The target is a bacterial VOC family protein with the sequence: MAVLNPYLNFQDNCMEAFDFYKSVFGGEFAMLMRFSEMPPEHPCDPSEKDKIMHVALPIGQSVLMGSDSPKEMDKVQTGNNFSISISTDSNGQADEYFKGLSQGGTVIMPMGDAFWGSYFGMCRDKFGVNWMISHDKRSA

The starting binder is an antibody Fv with the sequence: VH: QVQLQESGAGLVKPSETLSLTCGVAGGSISGYWWSWIRQPPGKGLEWIGEIRSSEATHYNPSLKSRVTISVDTSKSQFSLKLSSVTAADTAVYYCAREDTIEKTPFILAYWGQGTLVTVSS VL: DIQMTQSPSILSASVGDRVTITCRASQSISRNLAWYQQKPGKAPTLVIYDASKLQSGVPSRFSGTESGTEFTLTISSLQPDDFATYYCQQYYSLHYTFGQGTKLEIK

The predicted pose of the binder on its target:
């Protein structure tokens, strides 16, 4: 069975971002690997040894993943053409996640009752990632 | 304009529970986070915790074991209970609303007048 | 826990002076900092948010700047109404913390 997991790219602050996401969503990292931990056949640039090669934070049935981009790759740029959507178990959980993610960022749409029946909000976090947070009372 | 008013007993005995209510007038209680902040006489400010009408809450970790914040949307009120008080809990207690200002969220923009609570035998 | 350290604790100045108050965070908080003014017996009022943005109704003589973990509130030409205690506050984390305050008093 295929599973969709978001993968976030950072220039050099992946660890800070994932510490932040862990503080919002809870849990523990399922994987955390730095470039210095790669096999000797794939030596890393010493200036990048502490950068994150891969990190994974389980959130419900999905896994939020990310890495720092090595210097050989194109420069990381943020955009507005996608969002990560989270369906929550309650309005309270939605408010907790929205508050956490919005801190230091911007609010695009405050949490509130949407015309389609969900409790919904949109924000951009302090790392430039766009989020949609919702709870549908009918399916809870 | 929104107006916030703290109320409750001004004197509380040691080991008892401090209980305050913040009345909200001139605006909706829904759609915002609401905070309690305290200031011991002559000293700085300490954030206690916050609540939203969904009853989502966050507490200052150093106070979390003793704090309960609740909301009653039908009365446009939210409240603070702080258990097992000592003289160290003597302070002016403020309620405040968190606002989004030019897309920047969670700014403590509107404060009540504050109410002094003294913990003494 | 993010600690905010203000300096100086007390600042004496005259009307017309340029004054500077600093606040240092114990870790990076990016631009997630607000400044408040508090007069005796009154609640704090918001002066600056997002490190440098002026709250509506606050005179343009107030400004905020940041460099790394150090944040500065400046009053370019001190007025009688500006004598008060000033607090910084970080909102980078869900546990909001304040600096210990700077009392600005008349010389």
């Amino acid at each position: 069975m295929a599973v969709l997991n978001p993968y976030l790219n950072f220039q050099d602050n992946c660890m800070e971002a994932f510490d932040f996401y862990k503080s919002v969503f809870g849990g523990e990292f399922a994987m955390l690997m730095r470039f210095s931990e790669m096999p000797p056949e794939h030596p890393c640039d010493p200036s990048e040894k502490d950068k994150i090669m891969h990190v994974a934070l389980p959130i419900g049935q999905s896994v939020l993943m990310g890495s720092d981009s090595p210097k050989e790759m194109d420069k990381v740029q943020t955009g507005n053409n996608f969002s990560i959507s989270i369906s929550t178990d309650s309005n309270g959980q939605a408010d907790e996640y929205f508050k956490g993610l919005s801190q230091g960022g911007t609010v695009i749409m405050p949490m509130g009752d949407a015309f389609w029946g969900s409790y919904f909000g949109m924000c951009r976090d302090k790392f430039g990632v766009n989020w949609m947070i919702s709870h549908d009372k009918r399916s809870a | 304009q929104v107006q916030l008013q703290e109320s409750g007993a001004g004197l509380v005995k040691p080991s008892e529970t401090l209980s305050l209510t913040c009345g909200v007038a001139g605006g909706s209680i829904s759609g915002y986070w609401w905070s309690w902040i305290r200031q011991p006489p002559g000293k700085g400010l300490e954030w206690i915790g916050e609540i939203r009408s969904s009853e989502a809450t966050h507490y200052n970790p150093s106070l979390k074991s003793r704090v309960t914040i609740s909301v009653d949307t039908s009365k446009s009120q939210f409240s603070l209970k702080l258990s097992s008080v000592t003289a160290a809990d003597t302070a002016v207690y403020y309620c405040a609303r968190e606002d989004t200002i030019e897309k920047t969220p969670f700014i403590l923009a509107y404060w009540g007048q504050g109410t002094l609570v003294t913990v003494s035998s | 826990d993010i600690q905010m350290t203000q300096s100086p604790s007390i600042l004496s100045a005259s009307v017309g002076d340029r004054v500077t108050i600093t606040c240092r965070a114990s870790q990076s908080i990016s631009r997630n900092l607000a400044w408040y003014q508090q007069k005796p017996g009154k609640a704090p009022t918001l002066v600056i948010y997002d490190a440098s943005k002026l709250q509506s109704g606050v005179p343009s003589r107030f400004s905020g700047t940041e460099s790394g973990t150090e944040f500065t509130l400046t009053i370019s030409s001190l007025q009688p109404d500006d004598f008060a205690t000033y607090y910084c506050q970080q909102y980078y984390s869900l546990h909001y913390t304040f600096g210990q305050g700077t009392k600005l008093e008349i010389k």

The site centres on a target helix bearing Asn91, Asp95, Glu96, Lys99 and Ser102, and continues through the loop at Gln103 into a strand at Thr106 and Val107. Target Lys126 lies on a separate loop. In the starting complex, heavy-chain Trp33 rests against the helix, while heavy-chain Glu50 and Glu98 form salt bridges with target Lys99. Residues are numbered sequentially along each chain. All structures and outcomes here are computed predictions, and binding has not been measured. Each variant is made from, and compared with, the best design so far, called the baseline.

The first variant changes light-chain Ser93 to Asp in CDR-L3, and it is predicted to be by far the stronger binder. Ser93 makes a backbone hydrogen bond to target Gln103, whereas the aspartate only grazes target Gln103 and Lys126. Such light contact does not account for the size of the gain, although a negative charge near that lysine is plausibly favorable. Asp93 enters the baseline.

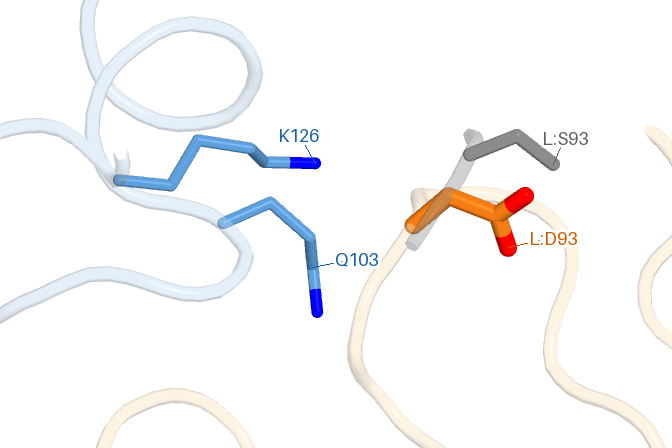
Light-chain Ser93 to Asp, with the old side chain in gray, the new one in orange, and target Gln103 and Lys126 in blue. Each close-up shows one of several predicted models, with close polar atoms joined by dashes; some don't hold up in repeat predictions, and the text doesn't count them.

With heavy-chain Arg52 changed to Ser in CDR-H2, the modelled complex appears less stable than the baseline. The arginine lies against target Asp95, forms a salt bridge with it, and hydrogen bonds to target Tyr119 and the Met111 backbone. Serine still touches Asp95 and hydrogen bonds to it, but lacks both the charge and the reach, which probably explains the loss. Arg52 stays.

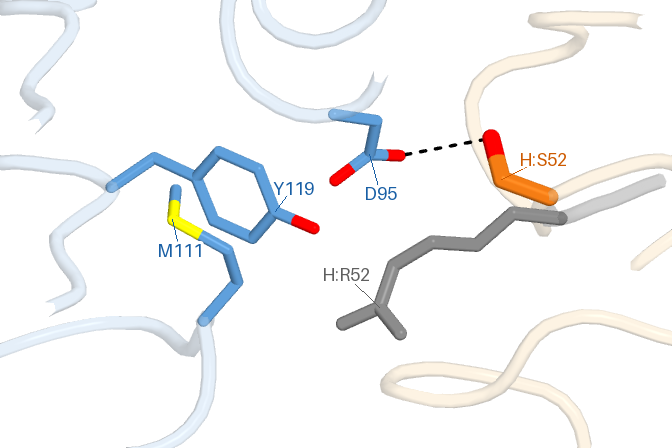
Heavy-chain Arg52 to Ser, shown with target Asp95, Met111 and Tyr119.

When heavy-chain Pro105 is mutated to Ile in CDR-H3, binding is expected to increase. Proline sits against target Gly105 and Val107, while isoleucine has no consistent partner in this model. Elsewhere, heavy-chain Ala56 gains contact with target Gly92 and Asp95, and heavy-chain His58 with target Glu96, though heavy-chain Arg52 loses its bond to the target Met111 backbone. Removing the constraint of the proline ring may let the antibody settle differently on the helix. Ile105 is carried forward.

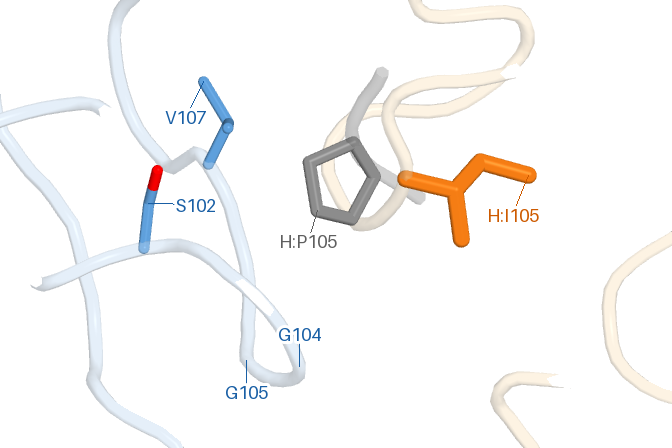
Heavy-chain Pro105 to Ile, shown with target Ser102, Gly104, Gly105 and Val107.

The variant taking heavy-chain Ser54 to Gln in CDR-H2 is predicted to bind about as strongly as the baseline. Serine touches target Asn91 and hydrogen bonds to Asp95, and the longer glutamine holds neither contact. Heavy-chain Ala56 also loses contact with target Asp95 and Glu96, while the heavy-chain Thr57 backbone gains a hydrogen bond to Glu96. These changes may offset one another, or the serine's contacts may matter little. Ser54 is retained.

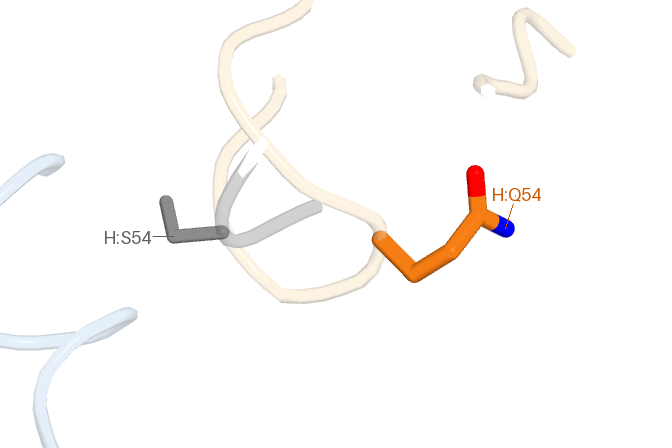
Heavy-chain Ser54 to Gln, with the old binder laid onto the new pose and no target residue near enough to draw.

Carrying the mutation of light-chain Leu94 to Lys in CDR-L3, the computed complex appears far less stable. Leucine covers target Lys99, Gly100 and Gln103 at the end of the helix, and lysine keeps only the contact with Gln103. Glycine and the aliphatic stem of Lys99 offer a surface suited to a nonpolar side chain, so the likely cost is lost packing, perhaps compounded by repulsion between the lysines. The baseline keeps Leu94.

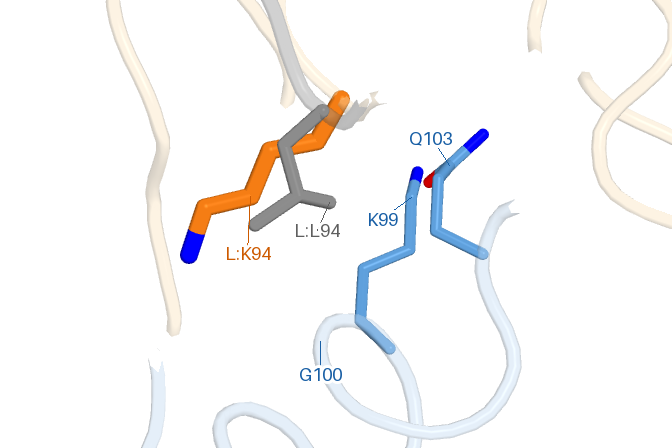
Light-chain Leu94 to Lys, shown with target Lys99, Gly100 and Gln103.

On changing heavy-chain Lys103 to Trp in CDR-H3, binding is expected to fall sharply. In the baseline this lysine only brushes target Val107. The variant cannot be placed reliably on the target, so no contacts can be assigned to the tryptophan. Added bulk and lost charge are both possible causes, and the mutation is not kept.

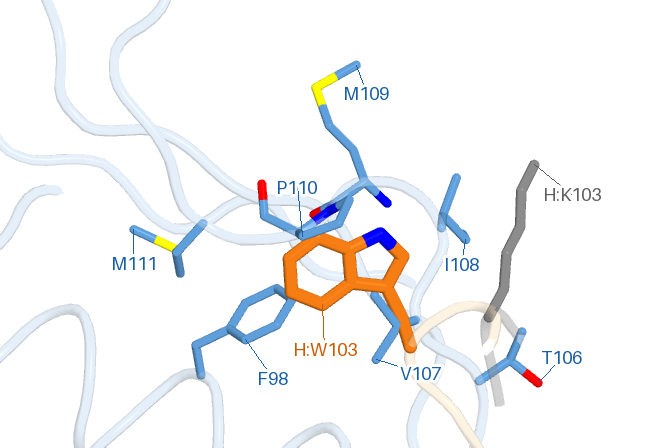
Heavy-chain Lys103 to Trp, with the variant laid onto the earlier pose beside target Phe98 and Thr106 through Met111.

A variant with heavy-chain Lys103 changed to Phe is predicted to be much the weaker binder. Where lysine scarcely meets target Val107, the ring lies against both Val107 and Pro110, and new hydrogen bonds form elsewhere to target Glu96 and Gln103. Light-chain Asn32 and Leu94, however, lose their packing against target Gly104 and Gln103, respectively. This mixed exchange does not readily explain so large a drop. Lys103 remains.

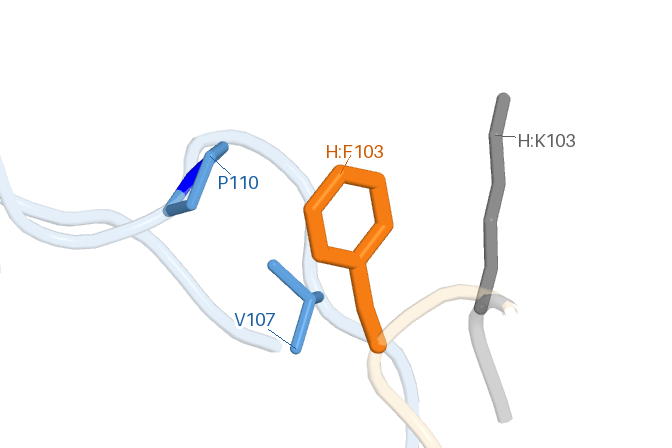
Heavy-chain Lys103 to Phe, with the old binder laid onto the new pose beside target Val107 and Pro110.

With heavy-chain Phe106 mutated to Tyr in CDR-H3, the modelled complex appears more stable than the baseline. Phenylalanine contacts only target Lys99 in the baseline, whereas tyrosine spans Lys99, Ser102 and Gln103 and hydrogen bonds to Ser102. The hydroxyl probably anchors the ring at the polar end of the helix. Heavy-chain Thr57 and His58 also gain hydrogen bonds to target Glu96, and heavy-chain Ile105 reaches target Thr106. Tyr106 joins the baseline.

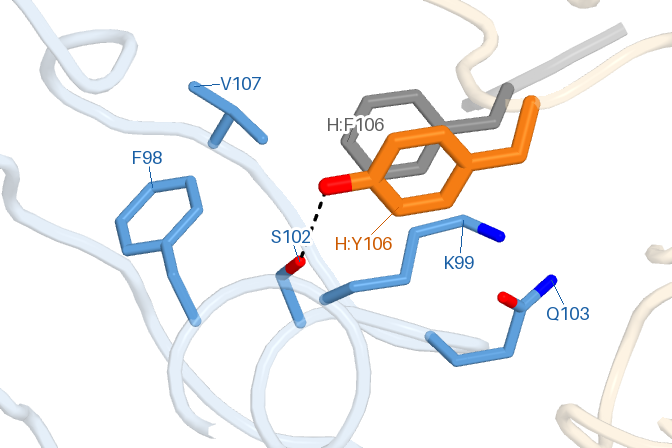
Heavy-chain Phe106 to Tyr, shown with target Phe98, Lys99, Ser102, Gln103 and Val107.

When heavy-chain Ile105 is returned to Pro, binding is expected to decrease. Isoleucine now lies along target Ser102, Thr106 and Val107, while proline meets Gly105 and Val107. Heavy-chain Arg52 regains hydrogen bonds to target Met111 and Tyr119, but heavy-chain Thr57 and His58 lose theirs to target Glu96. Isoleucine is thus preferred in both backgrounds, possibly because it lets CDR-H2 engage the helix more fully, and it stays.

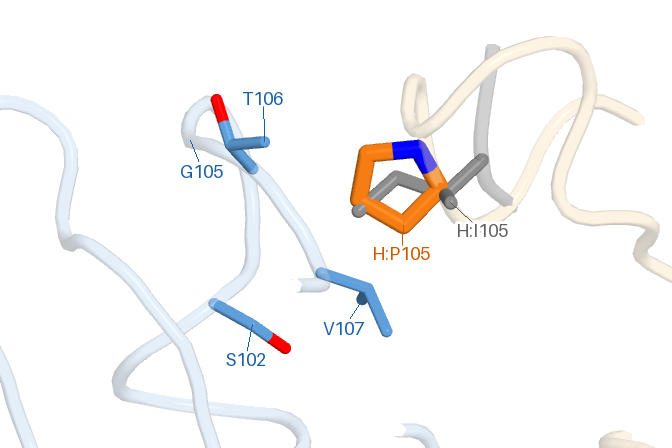
Heavy-chain Ile105 to Pro, shown with target Ser102, Gly105, Thr106 and Val107.

The variant that converts heavy-chain Lys103 to Gln is predicted to bind far more weakly. Lysine has no persistent target contact in this baseline, and glutamine adds one with target Val107, so the contacts leave the result unexplained. Bulk alone is an unlikely cause, since glutamine is close to lysine in size. Tryptophan, phenylalanine and glutamine all remove a positive charge, which suggests a role in longer-range attraction or in shaping the loop. Lys103 is kept.

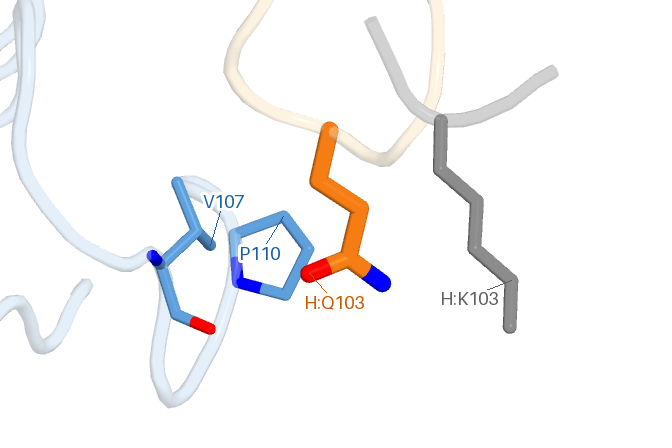
Heavy-chain Lys103 to Gln, with the old binder laid onto the new pose beside target Val107 and Pro110.

Carrying the mutation of heavy-chain Ser54 to Thr, the computed complex appears about as stable as the baseline. Threonine preserves the contact with target Asn91 and the hydrogen bond to Asp95, and adds some packing against Asp95. Together with the glutamine variant, this suggests a tolerant position. The baseline is unchanged.

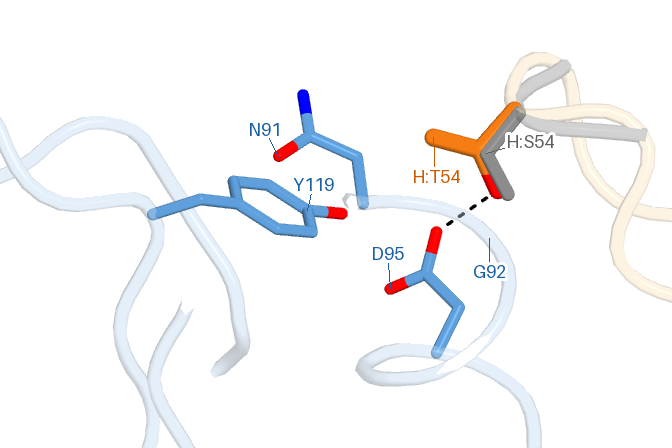
Heavy-chain Ser54 to Thr, shown with target Asn91, Gly92, Asp95 and Tyr119.

Once heavy-chain Arg52 is changed to Asn, binding is expected to drop steeply. A neutral hydrogen bond to target Asp95 replaces the arginine's salt bridge and packing. Heavy-chain Ile105 also loses its hold on target Ser102, Thr106 and Val107, although light-chain Tyr96 gains a hydrogen bond to target Lys99. As with serine, hydrogen bonding to Asp95 seems a poor substitute for the charge pair. Arg52 is retained.

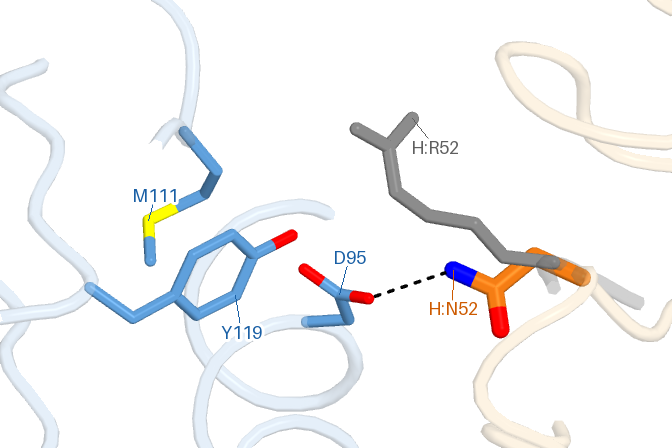
Heavy-chain Arg52 to Asn, shown with target Asp95, Met111 and Tyr119.

Mutating heavy-chain Tyr106 to Gln gives a variant predicted to be a much weaker binder. Glutamine still touches target Lys99 and Gln103 and hydrogen bonds to the latter, but no longer engages Ser102. The bonds from heavy-chain Thr57 and His58 to target Glu96 disappear too. A flexible polar side chain apparently cannot replace the broad, rigid ring, and Tyr106 stays.

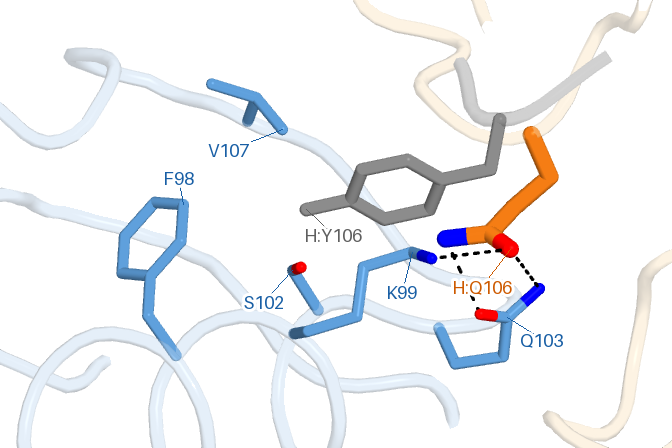
Heavy-chain Tyr106 to Gln, shown with target Phe98, Lys99, Ser102, Gln103 and Val107.

With light-chain Leu94 changed to Ser, the modelled complex appears far less stable than the baseline. Serine gives up the leucine's contacts with target Lys99 and Gly100 and only skims Gln103. Heavy-chain Thr57 and His58 also lose their contacts with target Glu96, while heavy-chain Arg52 recovers its bonds to target Met111 and Tyr119. Because neutral serine and charged lysine both fare badly, lost nonpolar packing is the likelier shared cause. Leu94 remains.

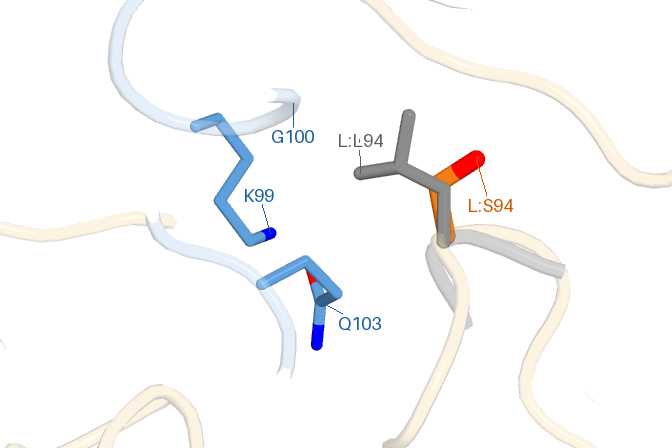
Light-chain Leu94 to Ser, shown with target Lys99, Gly100 and Gln103.

The best design combines light-chain Ser93 to Asp, heavy-chain Pro105 to Ile and heavy-chain Phe106 to Tyr, and is predicted to bind far more strongly than the start. Its sequence is: VH: QVQLQESGAGLVKPSETLSLTCGVAGGSISGYWWSWIRQPPGKGLEWIGEIRSSEATHYNPSLKSRVTISVDTSKSQFSLKLSSVTAADTAVYYCAREDTIEKTIYILAYWGQGTLVTVSS VL: DIQMTQSPSILSASVGDRVTITCRASQSISRNLAWYQQKPGKAPTLVIYDASKLQSGVPSRFSGTESGTEFTLTISSLQPDDFATYYCQQYYDLHYTFGQGTKLEIK

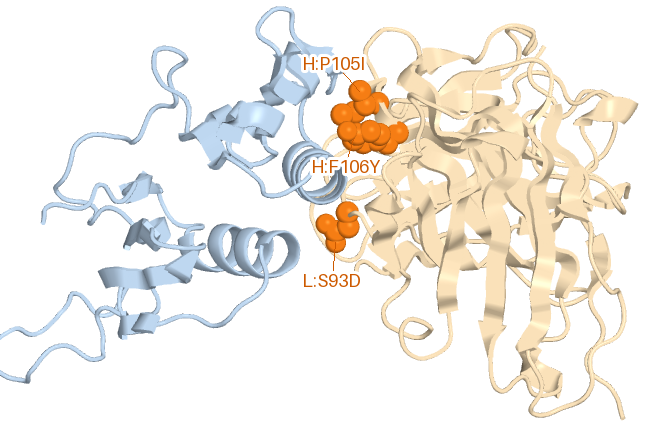
The whole final complex, with the target in pale blue, the binder in pale orange and the side chains that differ from the start as orange spheres.

Against this target, the predictions favor a binder that matches the charges on and beside the helix. Heavy-chain Arg52 pairs with target Asp95, and light-chain Asp93 forms a salt bridge with target Lys126 in the final model. Heavy-chain Trp33, Glu50 and Glu98 engage target Lys99 in both the starting and final complexes, although no variant tests them.

Around the end of the helix, the predictions favor close packing: nonpolar leucine at light-chain 94, a hydroxyl-bearing aromatic ring at heavy-chain 106, and isoleucine over proline at heavy-chain 105. Heavy-chain 54 accepts serine, threonine or glutamine about equally. The predicted liabilities are shorter neutral residues at heavy-chain 52, small polar or positive residues at light-chain 94, and loss of the ring at heavy-chain 106. Heavy-chain 103 is best left as lysine, since every uncharged replacement tried greatly lowers predicted binding, even those that touch more of the target.